A nanobody against holo-[acyl-carrier-protein] synthase

A surface that mixes hydrophobic side chains with arginines poses a chemical problem: a partner gains from covering the former but pays for stripping water from the latter. The site considered here, on holo-[acyl-carrier-protein] synthase from a candidate division Zixibacteria bacterium, presented such a mixture across helices and loops. Every structure and binding outcome below came from computation, not experiment.

Target sequence: MNEENLQSSFFEKNVSLGVDIESIERFKEMISRFKRSTLKRIYTETELKYCFSKINPAPSLAARFAFKEAAFKALSPLGERIYHRQVEINNSSSGAPQARFVSEELNSKYLLKVTLSHSRHDAIAFVAAIKRDDS

Starting nanobody (VHH): QVQLVESGGGLVQSGDSLRLSCTASGRISNLYSVGWYRQAPGKRRELVADIFSNGDRYYADSVKGRFTISRDNTKDTVYLQMNSLKPEDTAVYYCNALDLRRIAAYWGKGTQVTVSS

Predicted complex (target, then binder):
Amino acid sequence: MNEENLQSSFFEKNVSLGVDIESIERFKEMISRFKRSTLKRIYTETELKYCFSKINPAPSLAARFAFKEAAFKALSPLGERIYHRQVEINNSSSGAPQARFVSEELNSKYLLKVTLSHSRHDAIAFVAAIKRDDS
Amino acid sequence: QVQLVESGGGLVQSGDSLRLSCTASGRISNLYSVGWYRQAPGKRRELVADIFSNGDRYYADSVKGRFTISRDNTKDTVYLQMNSLKPEDTAVYYCNALDLRRIAAYWGKGTQVTVSS
């Protein structure tokens, strides 16, 4: 087995992508009907604090839900199953979104990269999940 | 509208097992998640376990390794298998269903679980 075949096999087994799109209007309705305690089944407290600091939380909530769905899709082929509260977006001091697992054990196993976009009506998230080396 | 009926509660001894059931009047495959909360006297209600439509499961740290949540879509029923029960598990256990399509949450009336030492 030559070095190129070994590297190609490694990347195919260790890198995966996921994408999801969500209607912002659905999240406007969700905010009006659910208590914060219900939203905690979906979002982390860090995410809720950030989203509800906005005048209009619905786009930010929709984007984070899209991220969680995209992360599930990206991680599943790598053999990792997650639920929505196990992953979150934190914003850096510059405001840039950064994906992470809530568990530091999972952060040591995988790197998550995210990019977000939205229109007036929809939010979209793309996620790359990368299995880390043991080093 | 979804109605939830819990069953399987009772009085057991420490170390025993018990299985709770939550039967829905509607299709549980259409729900975002179905989970179990518990509330002991004088305590806040806490989420114990949750099973999501995509098959993922959540467990509180206090029950990991002892409790297992599962679902049977043909019976519209969610189960909580509780093994190695402790007196600290004594509580009223409530089933809760979260329907994100209808933007609704439904509660059962609860079932008592009492674990004697």

Residues are numbered sequentially along each chain, without an antibody numbering scheme. In the starting model, the binder's CDR3 lay against target residues between E29 and I42, CDR2 met the target loop from R81 to R85, and CDR1 touched both regions. Each trial was made on the best design so far, called the baseline.

1. The Y32E variant, altered in CDR1, was predicted to associate with the target far less readily than the baseline. Binder Y32 had rested against target I42 and H84 and formed a hydrogen bond to H84. The variant could not be placed reliably, but exchanging a ring for a charge beside I42 probably sacrificed packing and added a cost of desolvation.

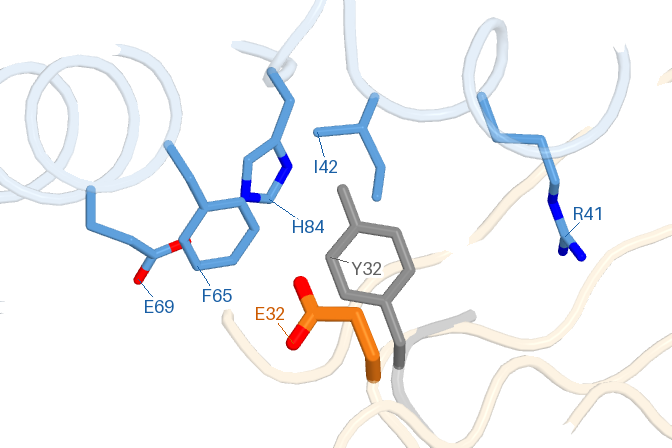
Y32E near target R41, I42, F65, E69 and H84, with the old side chain gray, the new one orange and target residues blue. These views use one predicted model apiece and draw its polar contacts as dashes; only those that persist from model to model count as bonds in the text.

2. With Y58I, in CDR2, modelled binding paralleled that of the baseline, which was retained. The tyrosine had leaned on target Y83 and R85, whereas isoleucine found no lasting contact. Binder N54 gained contact with target Y83, and binder Y37 lost contact with target R41. The ring at position 58 appeared to contribute little overall.

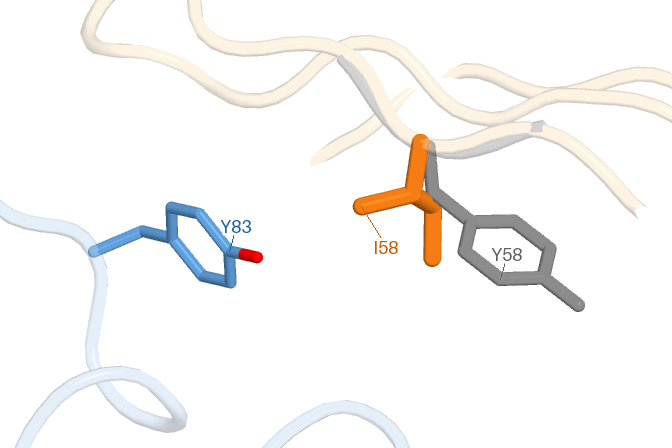
Y58I beside target Y83, with the old binder superimposed on the new pose.

3. The predicted outcome of L100D, in CDR3, was a large loss of engagement. Leucine had occupied a hydrophobic patch formed by target F34, I42 and F65. No dependable structure emerged for the variant, plausibly because these side chains offered a carboxylate nothing in return for its lost water.

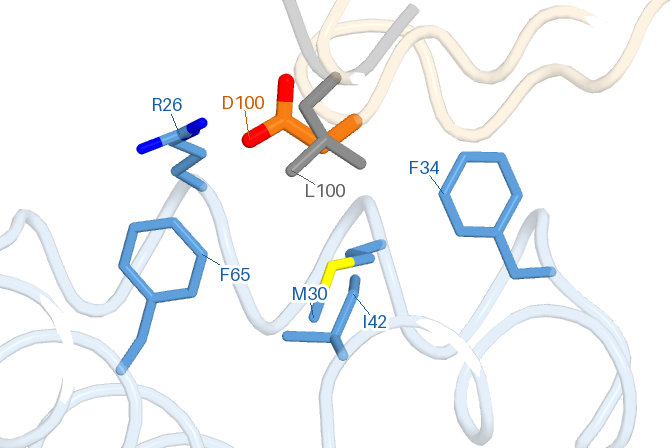
L100D overlaid on the earlier design's pose, among target R26, M30, F34, I42 and F65.

4. The Y32L variant was computed to associate far less readily than the baseline, and its position on the target was uncertain. Leucine could supply neither the flat ring that had met target I42 and H84 nor the hydrogen bond to H84. Nonpolar character alone seemed insufficient here.

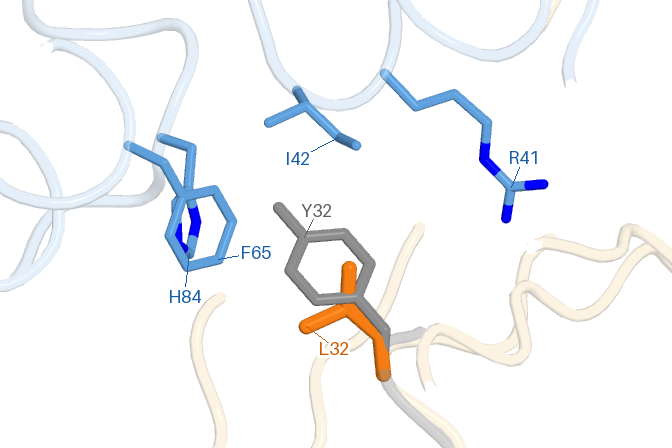
L32 of the Y32L variant, overlaid on the earlier design's pose near target R41, I42, F65 and H84.

5. In predicted binding, the CDR3 variant L98Q underperformed the baseline by a wide margin. The leucine had nestled among target F34, T38, R41 and I42. Glutamine yielded no trustworthy pose, suggesting that a polar amide was poorly suited to this largely nonpolar contact.

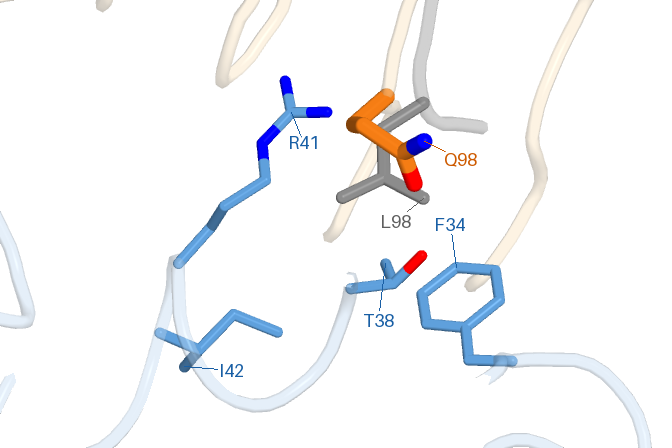
L98Q with target F34, T38, R41 and I42.

6. The computed outcome of F52L, in CDR2, was essentially no change, and the replacement was not kept. Phenylalanine had touched target Y83, while leucine reached both Y83 and H84. Binder D50 also gained packing and a hydrogen bond with target Y83. An aliphatic side chain apparently sufficed, although the added contacts brought no advantage.

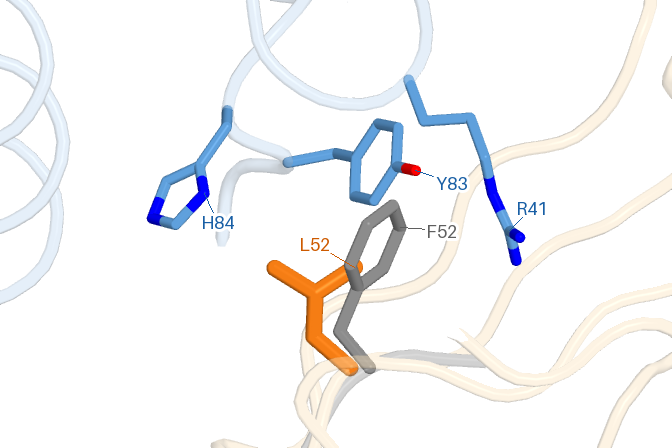
F52L with target R41, Y83 and H84.

7. The Y58N variant was expected to associate about as readily as the baseline, which again stood. Asparagine gave up the tyrosine's contacts with target Y83 and R85 and made no stable ones of its own, while binder N54 gained packing against target R81. Together with Y58I, this suggested that the visible contacts of Y58 were dispensable.

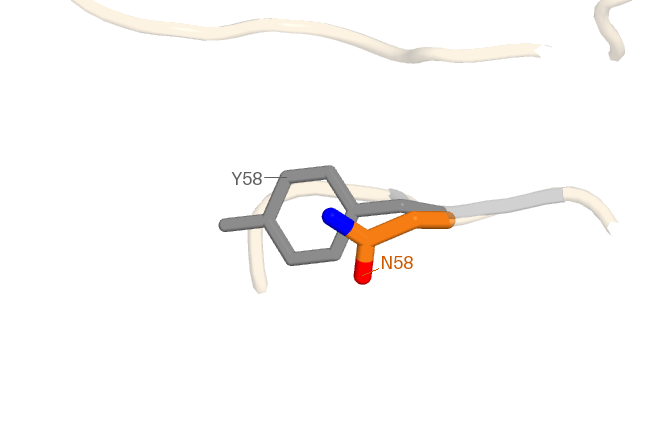
Y58N with the old binder superimposed on the new pose and no target residue near enough to draw.

8. Modelled binding of the L98N variant fell far short of the baseline. Asparagine, polar like glutamine but shorter, replaced the leucine that had met target F34, T38, R41 and I42, and again no reliable complex resulted. The loss with both amides pointed to a need for nonpolar surface at position 98.

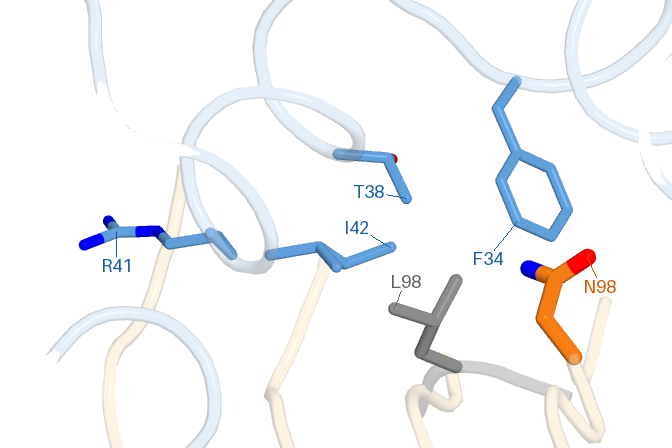
L98N among target F34, T38, R41 and I42.

9. The predicted outcome of Y32F+F52L+R57K, spanning CDR1 and CDR2, was a loss of engagement. Binder F32 kept contact with target I42 and H84 and added F65, but lacked the hydrogen bond to H84. Binder L52 met target Y83 and H84, and K57, like the arginine before it, only grazed Y83. New hydrogen bonds linked binder D50 to target Y83 and the backbone of binder R102 to target R33. These contacts did not readily explain the loss. F52L had been neutral alone, but neither of the other replacements was isolated.

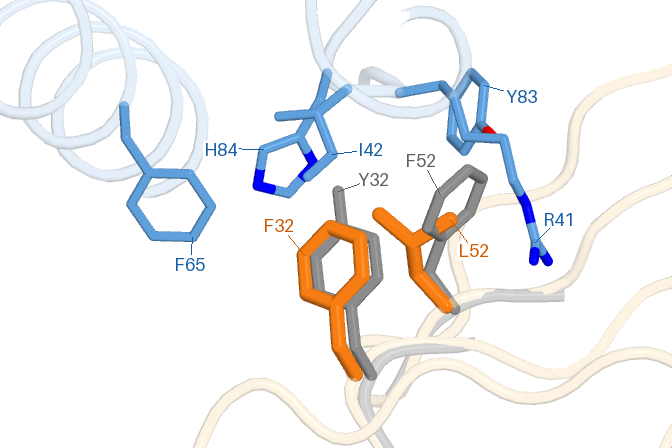
Y32F+F52L with target R41, I42, F65, Y83 and H84.

10. The D50I variant, altered in CDR2, was predicted to associate far less readily than the baseline. Aspartate had formed a salt bridge with target R41, which also made hydrogen bonds to binder S33 and N96. The variant could not be positioned with confidence; isoleucine presumably left the arginine's charge without a counterpart.

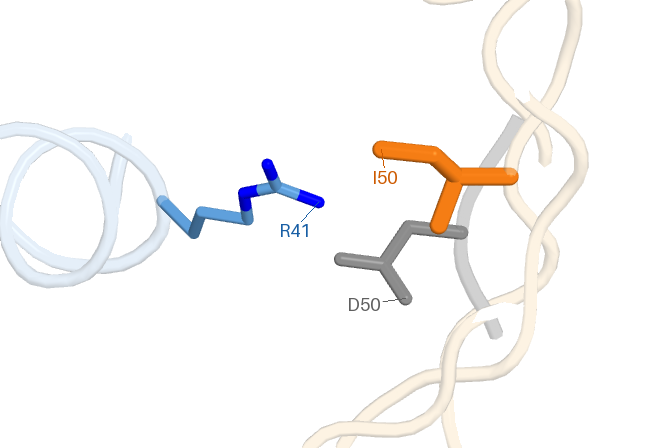
D50I beside target R41.

11. Computed binding of the CDR2 variant N54W paralleled that of the baseline, and it was not carried forward. Asparagine had touched target F72 and made a backbone hydrogen bond to target R81. Tryptophan lost that bond but spread over target F72, Y83 and H84, while binder D56 ceased to pack against Y83. The gains and losses may have cancelled.

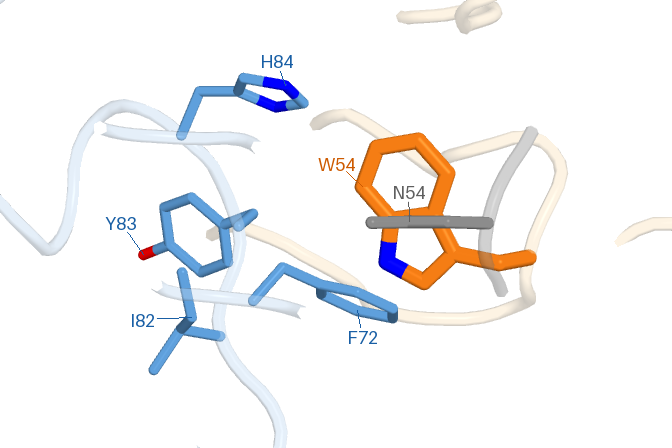
N54W with target F72, I82, Y83 and H84.

12. For Y32T, the modelled outcome was a loss of engagement. Threonine, probably too short to reach target I42 and H84 as tyrosine had, made no persistent contact, although binder F52 now met H84. The loss was milder than with glutamate or leucine, a difference the contacts did not clearly explain.

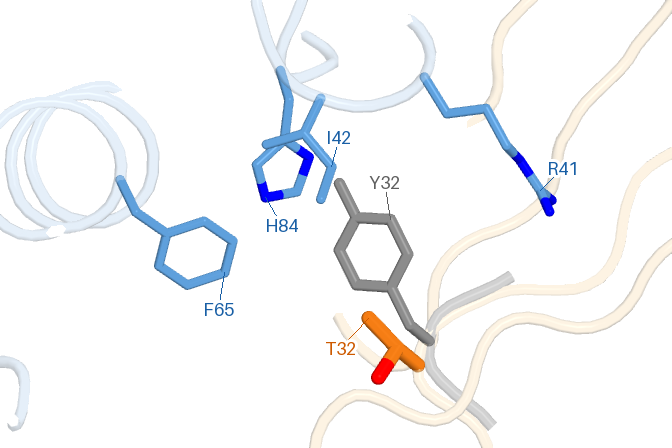
Y32T near target R41, I42, F65 and H84.

13. The Y32F+S33A+I103V variant was predicted to associate far more readily than the baseline, and it became the new baseline. In CDR1, F32 lost the hydrogen bond to target H84 but lay against I42, F65 and H84, while A33 gave up serine's hydrogen bond to target R41 and merely brushed it. In CDR3, V103 preserved isoleucine's contacts with target E29, M30, R33 and F34, including the backbone hydrogen bond to R33, and added R26. Removing two hydroxyl groups may have made the interface cheaper to desolvate. No single replacement could be credited, however, and Y32F had also been part of the unfavorable combination in trial 9.

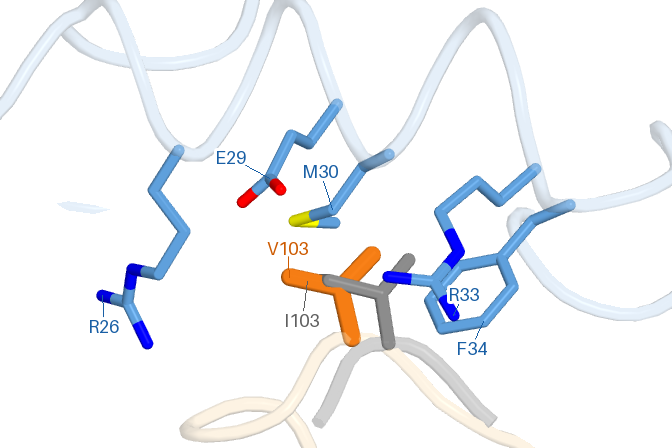
I103V with target R26, E29, M30, R33 and F34.

14. With A33Y+D56L+A104V, one replacement in each CDR, predicted binding underperformed the new baseline. Binder Y33 pressed against target R41, which alanine had scarcely reached. In this baseline, binder D56 touched target Y83 and formed a hydrogen bond to its backbone; leucine lost that bond and lay along target R81, I82 and Y83. Binder V104 only skimmed target R33 and F34, much as alanine had skimmed F34. All three side chains grew, so crowding was a possible cause, but their effects could not be separated.

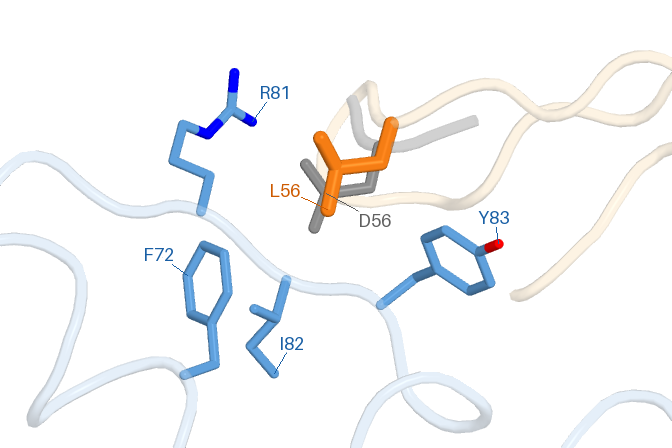
D56L with target F72, R81, I82 and Y83.

15. The computed outcome of D56A, in CDR2, was improved engagement, and the replacement was kept. Alanine surrendered the hydrogen bond to the backbone of target Y83 but fitted against R81, I82 and Y83. Elsewhere, binder V103 lost its backbone hydrogen bond to target R33. Binder D56 had formed a salt bridge with target R81 in the starting design but not in this baseline, so its charge may have cost more to bury than it repaid. Leucine had reached the same residues in trial 14, but the accompanying replacements prevented a direct comparison.

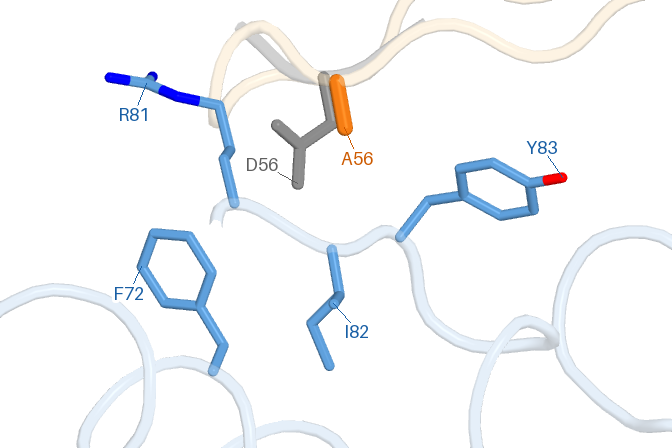
D56A with target F72, R81, I82 and Y83.

The best design overall was Y32F+S33A+D56A+I103V, which had a confidently modelled interface and was predicted to bind far better than the starting nanobody.

Final sequence: QVQLVESGGGLVQSGDSLRLSCTASGRISNLFAVGWYRQAPGKRRELVADIFSNGARYYADSVKGRFTISRDNTKDTVYLQMNSLKPEDTAVYYCNALDLRRVAAYWGKGTQVTVSS

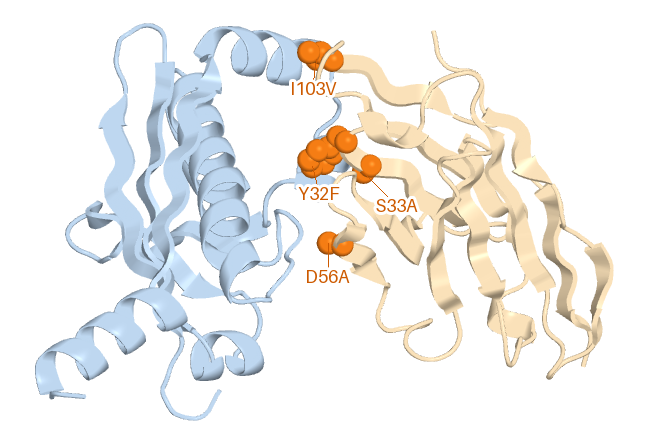
The whole final complex, with the target pale blue, the binder pale orange and side chains differing from the start as orange spheres.

The predictions favored a hydrophobic center with a well-placed charge beside it. Binder L98, L100 and an aromatic ring at position 32 covered the patch formed by target F34, I42 and F65, and binder V103 extended the packing toward target E29, M30 and R33. Binder D50 paired with target R41, supported by binder Y37 and N96. Alanine was favored at binder position 56, whereas F32, A33 and V103 were supported only as a set. Positions 52, 54 and 58 tolerated the single replacements tried, without benefit. In these models, the changes to avoid were polar or charged side chains in place of the two leucines, loss of the ring at position 32, and a nonpolar substitute for the carboxylate facing target R41.